Antibody variants against the S1 motif domain of polyribonucleotide nucleotidyltransferase

An arginine in a strongly basic loop stands out at this site, held in the starting model by side chains and backbone of the antibody's light chain. The target is the S1 motif domain of polyribonucleotide nucleotidyltransferase from Rubrobacter xylanophilus, and the binder is an antibody Fv. All structures and binding effects here are computed, not measured.

Target sequence: GDIYVGKVVKTTNFGAFVELTPGRDGLLHISRLAPGKQRVRRVEDVLNEGDVVKVRVLEIDKQNRISLEMV

Starting design: VH: QVQLVQSGAEVKKPGASVKVSCKASGYTFGFYFMHWVRQAPGQGLEWMGRIFPHLGRIKYAPRLQDRVTMTRDTSTSTVYMELSSLRSEDTAVYYCARLFFYDEDDDYWGQGTTVTVSS VL: DVVMTQSPLSLPVTLGQPASISCKSSQSLQEPGYPDLLNWFQQRPGQSPRRLIYEASNRASGVPDRFSGSGSGTDFTLKISRVEAEDVGVYYCMQYFHTPLTFGQGTRLEIK

Modelled complex:
């Protein structure tokens, strides 16, 4: 539930990897770029590598993968 | 309820610029594309481009990309469209629209802004 | 740009009779596993456009069931089963599969 400011380090067809701290990335899934709002067809329509984004941590799974949503 | 309120009519000379505003209310402004569509008198609709206000990402229609600039102010929930180097063929009604093409939810259109370009 | 060609451009109709408008796309709007990304809009005299049909065949909220959309790929049709006086206006198809988004030239529906 915590909110972080992170940098988009990589985009893929399914989302964007956001660096939260050095060496620690989270996944901002395409469905979470405008959560509950606009259907987003392509990640690059709403963000690119190098963008600074405000994100909320949704969960950290058993493999320590961090799931994010846009704030 | 969703409302898109545009700035008033403008009369411009050729070579000038015009900036039309569109103030949004009643929804989460940043997380929907805002589109600009224009309509010359007696003519059809022409898509000009769209902006995703949260991060300011824009796609312009290629025919207009050299003359159109779209911006937004998230603190006032307002998008702007500026068209430069105006010509008489730019005379049109300019609409902002929140278009949600993929399901039953309503589109919302501004009331339109008439821009007249005459010498 | 994808060219959307409507026919007819002028459509006089007797009140209570059906109307049919064709829209042809210069490129396919079809993607396997996805609906065709084509809207129909109605613009009544002096008003902003209003969406009637999304994804080629689905009615938008509040649109009467006398309006229906059909077609796929490059060929699309809007039908009005029984034209009413309030249906006077210009009808546009629009594709949103390819960038830039493009409209047909419009079909003016009038009561004769």
């Amino acid at each position: 539930g915590d909110i972080y400011v992170g940098k988009v380090v990589k985009t893929t067809n399914f989302g964007a990897f956001v660096e939260l701290t050095p060496g620690r990335d989270g996944l901002l899934h395409i469905s979470r770029l405008a959560p509950g709002k606009q259907r987003v067809r392509r990640v690059e329509d709403v963000l690119n590598e190098g963008d600074v984004v405000k994100v909320r941590v949704l969960e950290i799974d058993k493999q320590n993968r961090i799931s994010l949503e846009m704030v | 309820q969703v409302q898109l309120v545009q700035s008033g009519a403008e009369v411009k000379k050729p070579g000038a610029s015009v900036k039309v505003s569109c103030k949004a209310s009643g929804y989460t402004f940043g997380f929907y594309f805002m589109h600009w569509v224009r309509q010359a008198p007696g003519q059809g609709l022409e898509w000009m481009g769209r902006i995703f206000p949260h991060l300011g990402r824009i796609k312009y229609a290629p025919r207009l990309q050299d003359r159109v600039t779209m911006t937004r102010d998230t603190s006032t929930s307002t998008v702007y469209m500026e068209l430069s180097s105006l010509r008489s063929e730019d005379t049109a009604v300019y609409y902002c629209a929140r278009l949600f093409f993929y399901d039953e939810d309503d589109d919302y259109w501004g009331q339109g802004t008439t821009v007249t370009v005459s010498s | 740009d994808v060219v959307m060609t409507q026919s007819p451009l002028s459509l006089p109709v007797t009140l209570g009779q059906p109307a049919s408008i064709s829209c042809k796309s210069s490129q396919s709007l079809q993607e396997p596993g996805y609906p065709d990304l084509l809207n129909w809009f109605q613009q009544r005299p002096g008003q902003s456009p209003r969406r009637l049909i999304y994804e080629a065949s689905n009615r938008a909220s509040g649109v009467p069931d006398r309006f229906s959309g059909s077609g796929s790929g490059t060929d699309f049709t809007l039908k009005i089963s029984r034209v009413e006086a309030e249906d006077v206006g210009v009808y546009y198809c629009m594709q949103y599969f390819h960038t830039p988004l493009t409209f047909g030239q419009g079909t003016r529906l009038e009561i004769k």

Numbering is sequential along each chain, not by an antibody scheme. Binder residues are marked heavy or light, and all others belong to the target. The arginine is R41, in the basic stretch from K37 to R42. Acidic E44 and D45 follow, while V46, L47, V53 and M70 offer nonpolar surface to the heavy chain.

The first candidate carries light F97K in CDR-L3, and predicted binding is much stronger than for the start. The lysine keeps the backbone hydrogen bond to R41 but gives up the ring's packing against it. Heavy-chain contacts also shift, with heavy F31 leaving K37 and Q38 for P35 and heavy Y32 bonding to the K37 backbone. These changes do not readily explain so large a gain. This becomes the running best.

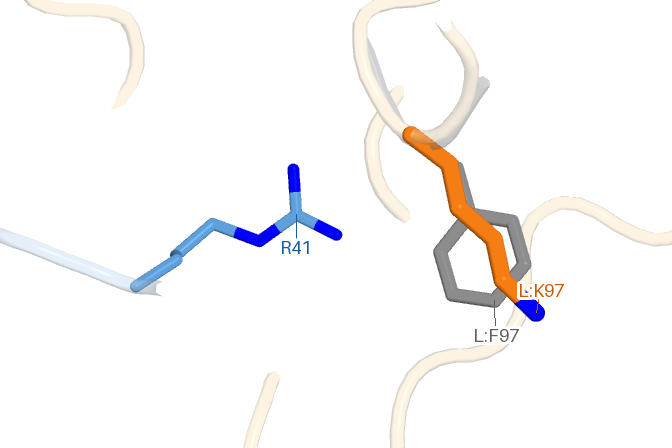
Light F97K beside target R41, with the old side chain gray, the new one orange and target residues blue, as in all close-ups. These views use one predicted model apiece and draw its polar contacts as dashes; the description keeps to bonds found in a majority of the models.

Heavy L55P, in CDR-H2, is predicted to diminish binding and is set aside. Leucine rests against L47 and V53, and proline touches both as well as D51. Since those contacts survive, the cost may come from proline's constraint on the loop backbone.

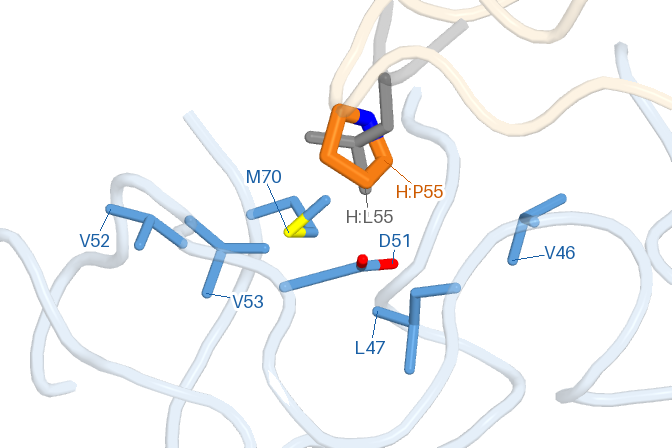
Heavy L55P with target V46, L47, D51, V52, V53 and M70.

With light T99D in CDR-L3, the modelled interface improves. Threonine has no lasting contact with the target, whereas aspartate forms a salt bridge with R42. That pairing seems to outweigh two unfavorable approaches of like charges, the new carboxylate near D45 and heavy R50 near R42. The substitution joins the running best.

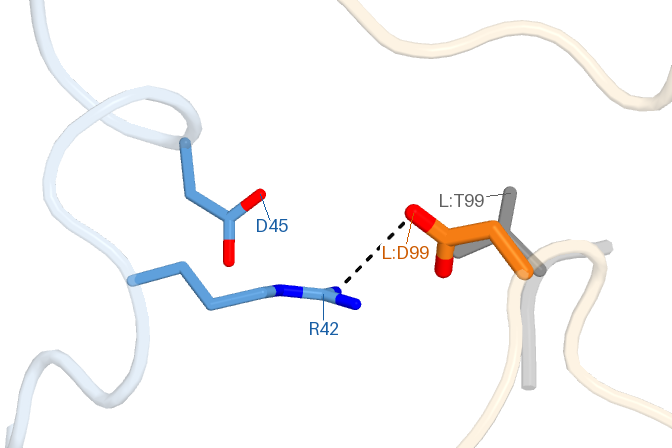
Light T99D with target R42 and D45.

Combining heavy D105A in CDR-H3 with light D99G is predicted to destabilize the complex severely. Heavy D105 pairs with K37 and light D99 with R42, and neither replacement keeps a hold on the target. Losing salt bridges at both ends of the basic stretch is the likely cause, though the share of each substitution is unknown. Both aspartates stay.

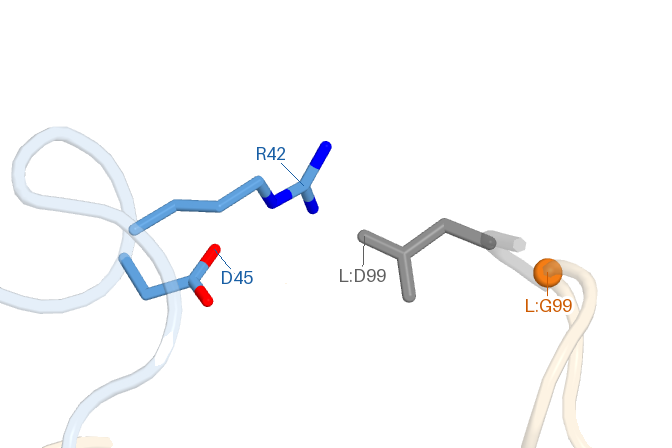
Light D99G with target R42 and D45.

Heavy H54N and heavy L55I, together in CDR-H2, leave predicted binding about the same. Asparagine preserves the histidine's hydrogen bond to the V71 backbone but loses its packing against M70. Isoleucine stays on L47 and exchanges V53 for D51. The loop appears to tolerate this fairly conservative pair, and the running best stands.

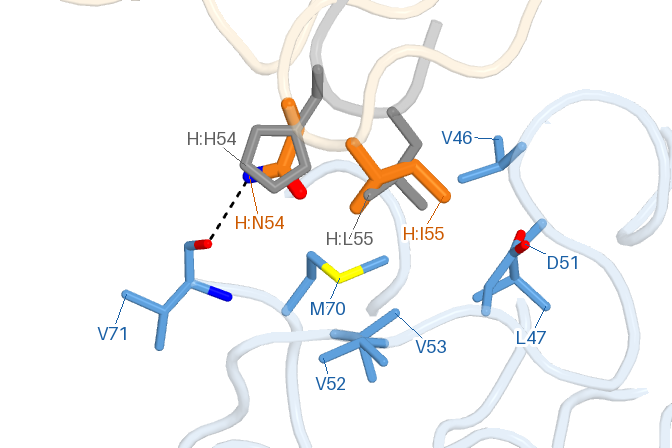
Heavy H54N and heavy L55I among target residues including L47, D51, V53, M70 and V71.

Heavy Y102W in CDR-H3 makes no appreciable difference to the modelled interface. Tyrosine lies against R39 and R41 and hydrogen bonds to R41, while tryptophan contacts R39 alone. A broader ring against one arginine may make up for the loss of the other. Tyrosine is retained.

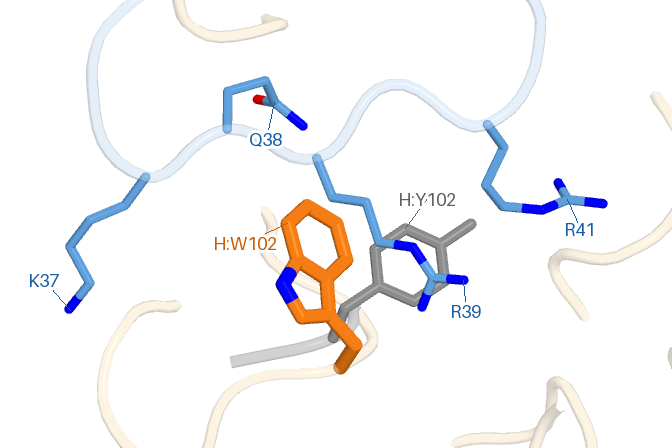
Heavy Y102W with target K37, Q38, R39 and R41.

In CDR-H1, heavy T28D is predicted to boost binding. The threonine makes no consistent contact in the running best, but aspartate lies against K37 and forms a salt bridge with it. Heavy F31 returns from P35 to K37 and the Q38 backbone, while heavy Y32 loses its bond to K37 and heavy F52 leaves A34. Charge complementarity with the basic loop is the plausible reason for the gain, and the substitution is carried forward.

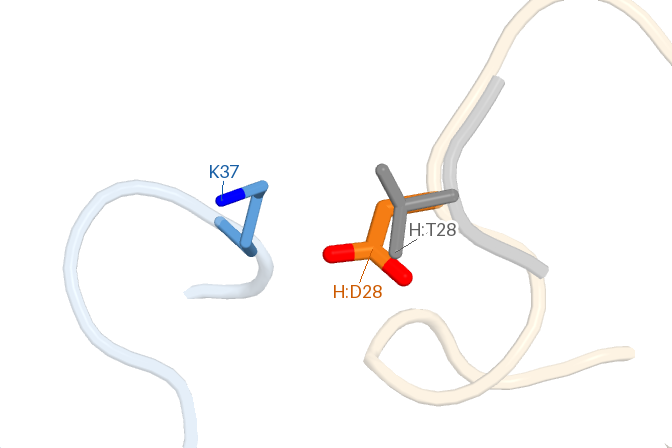
Heavy T28D with target K37.

The next candidate has heavy F33Y, also in CDR-H1, and predicted binding is weaker. Both rings contact Q38 and D45, with a backbone hydrogen bond to Q38, and tyrosine also reaches V46. Elsewhere, light E31 stops packing against R41. The added hydroxyl may be costly to bury without a partner, although the contacts do not settle this. Phenylalanine stays.

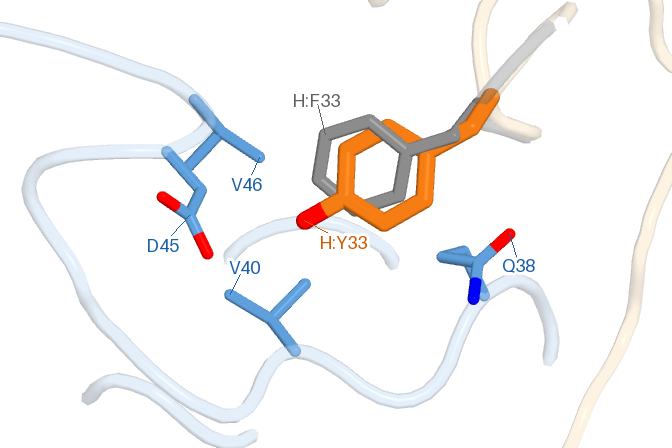
Heavy F33Y with target Q38, V40, D45 and V46.

When light D99E lengthens the acidic side chain in CDR-L3, the modelled interface deteriorates. Glutamate still pairs with R42 and still sits near D45. Farther off, heavy R57 moves from E44 and D45 to L47 and D51, and light E31 loses its packing against R41. Charge alone is evidently not enough, and the shorter aspartate, which is kept, probably fits the spacing better.

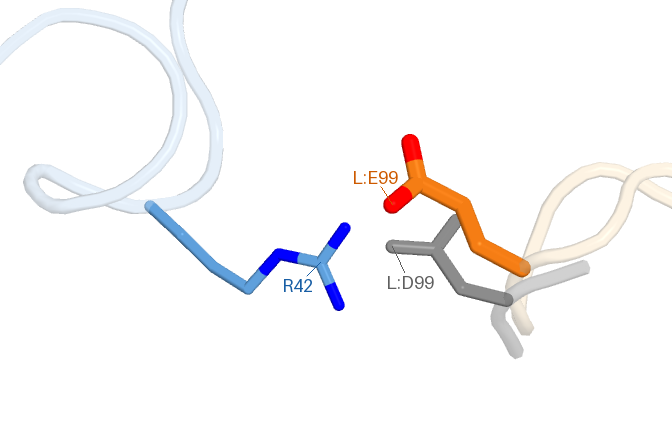
Light D99E with target R42.

Heavy L55D in CDR-H2 makes predicted binding far weaker. The variant cannot be placed reliably on the target, so its contacts are unknown. Leucine covers L47 and V53, and a carboxylate there would presumably shed water against nonpolar side chains, with acidic D51 nearby. The running best is unchanged.

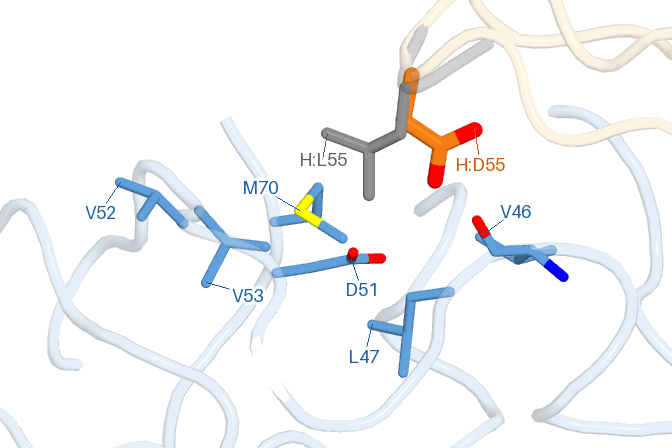
Heavy L55D, overlaid on the earlier design's pose, with target residues including L47, D51 and V53.

Heavy R57I, in the same loop, is predicted to diminish binding sharply. Arginine hydrogen bonds to the E44 backbone and lies along D45 and V46, whereas isoleucine retains only V46. A short nonpolar branch likely lacks both the reach and the positive charge that suit this acidic helical segment. Arginine remains.

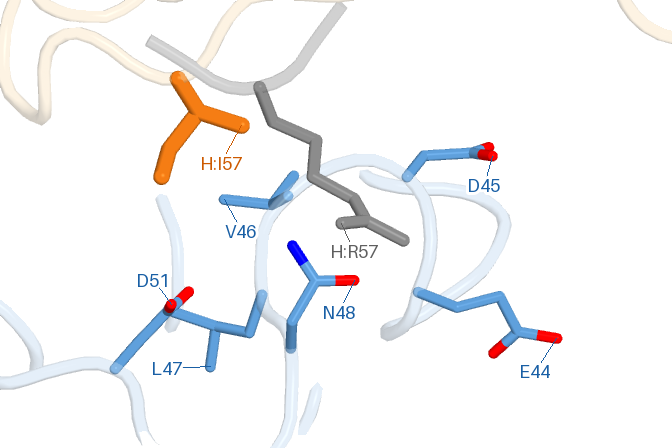
Heavy R57I with target E44, D45, V46, L47, N48 and D51.

Pairing heavy H54L in CDR-H2 with light L101Y in CDR-L3 is predicted to stabilize the complex. Heavy L54 stays against M70 but drops the hydrogen bond to V71. Light Y101 only grazes R42, where the leucine it replaces has no regular contact. Heavy F33 and heavy L55 both gain V46, and heavy L99 gains a backbone hydrogen bond to Q38, which loses its bond to heavy F31 and its packing with heavy F33. Closer nonpolar packing may explain the gain, but neither substitution can be credited alone. Both enter the running best.

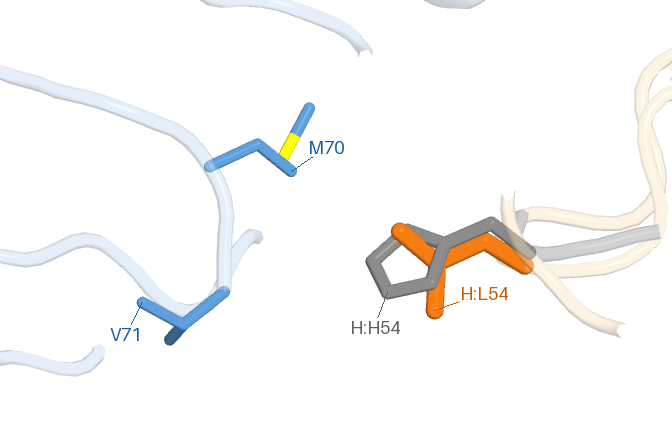
Heavy H54L with target M70 and V71.

With heavy F52L in CDR-H2, the modelled interface deteriorates badly. Leucine touches V46 as phenylalanine does, but its neighbors shift. Heavy F33 loses V46 and its backbone hydrogen bond to Q38, and heavy R57 trades the E44 backbone for a salt bridge with D51. The aromatic ring may brace these residues around V46, and it is retained.

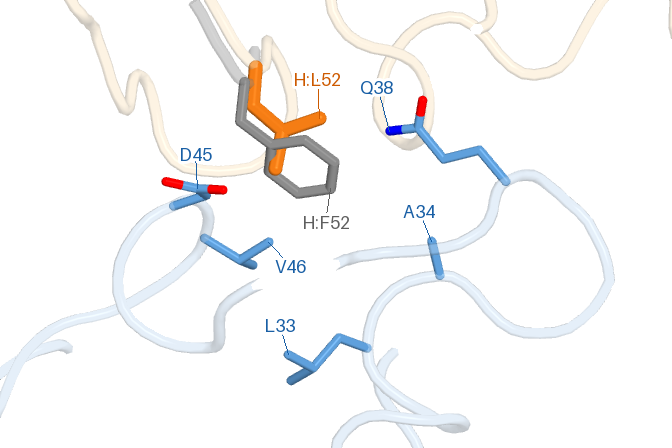
Heavy F52L with target L33, A34, Q38, D45 and V46.

Another candidate combines heavy F33N in CDR-H1 with heavy L99N in CDR-H3, and predicted binding is much weaker. Heavy N33 keeps the backbone bond to Q38 and adds a side-chain one, but no longer covers D45 and V46. Heavy N99 loses the leucine's backbone bond to Q38, and heavy L55 comes off V46. The new polar contact seems a poor exchange for the lost packing, though the two effects cannot be separated. Neither substitution is kept.

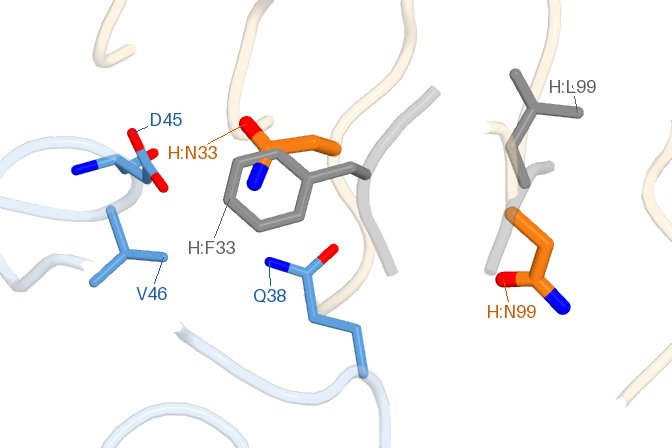
Heavy F33N and heavy L99N with target Q38, D45 and V46.

Light Y34F in CDR-L1 leaves predicted binding essentially unchanged. Either ring lies against R39 and R41, which suggests that the hydroxyl contributes little. The running best keeps tyrosine.

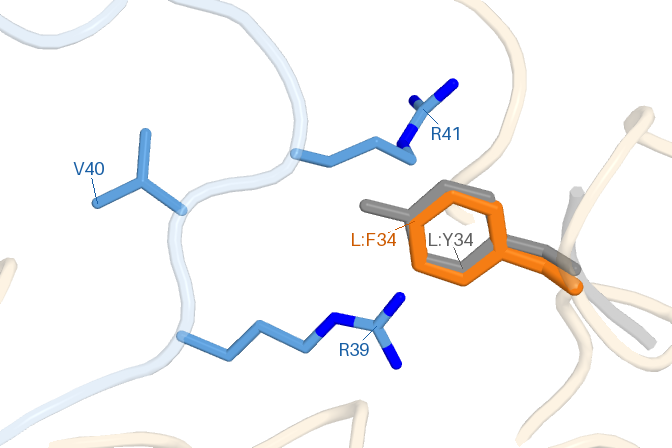
Light Y34F with target R39, V40 and R41.

With light Y34W, the modelled interface neither improves nor deteriorates noticeably. Tryptophan meets the same arginines as tyrosine, so any of these aromatic faces appears to serve, whatever its size. The substitution is not taken up.

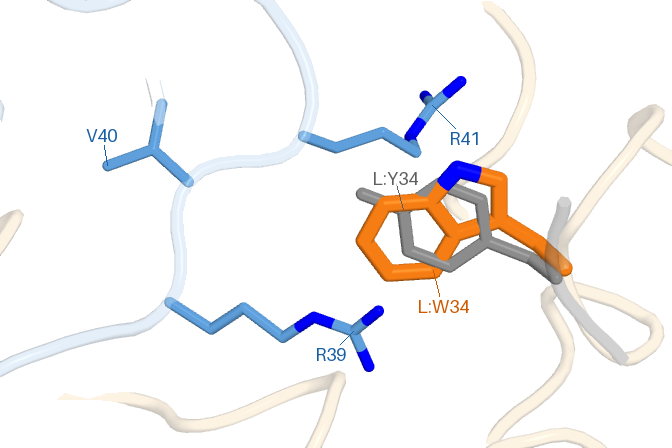
Light Y34W with target R39, V40 and R41.

The best design in the series carries heavy T28D and heavy H54L with light F97K, light T99D and light L101Y. Its predicted binding is much stronger than that of the start, and its interface is modelled with confidence.

Final design: VH: QVQLVQSGAEVKKPGASVKVSCKASGYDFGFYFMHWVRQAPGQGLEWMGRIFPLLGRIKYAPRLQDRVTMTRDTSTSTVYMELSSLRSEDTAVYYCARLFFYDEDDDYWGQGTTVTVSS VL: DVVMTQSPLSLPVTLGQPASISCKSSQSLQEPGYPDLLNWFQQRPGQSPRRLIYEASNRASGVPDRFSGSGSGTDFTLKISRVEAEDVGVYYCMQYKHDPYTFGQGTRLEIK

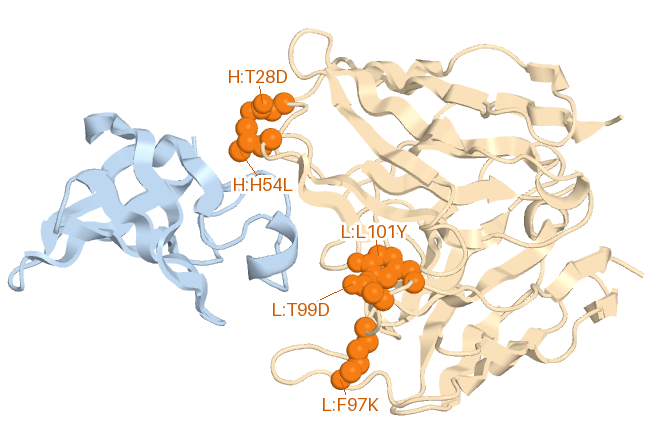
The whole final complex, with the target pale blue, the binder pale orange and the side chains that differ from the start as orange spheres.

Along the target's basic loop, the predictions favor well-placed acids: aspartate at heavy 28 for K37, and aspartate in preference to glutamate at light 99 for R42. R41 is held by a salt bridge from light E31 and by backbone hydrogen bonds from light Y96 and light K97, where lysine is strongly favored over phenylalanine for reasons the contacts leave unclear. Aromatic rings at light 34 and heavy 102 lie against the loop's arginines, with some freedom in the choice of ring.

Around V46 and the adjoining nonpolar surface, the predictions favor phenylalanine at heavy 33 and heavy 52 and an aliphatic side chain such as leucine at heavy 55. Leucine at heavy 54, against M70, is favored in combination with tyrosine at light 101. The acidic E44 and D45 are met by arginines, with heavy R50 forming a salt bridge and heavy R57 reaching the backbone.

The predictions argue against proline or aspartate at heavy 55, leucine at heavy 52, isoleucine at heavy 57 and tyrosine at heavy 33. They also disfavor asparagines at heavy 33 and heavy 99 together, and the joint removal of the aspartates at heavy 105 and light 99.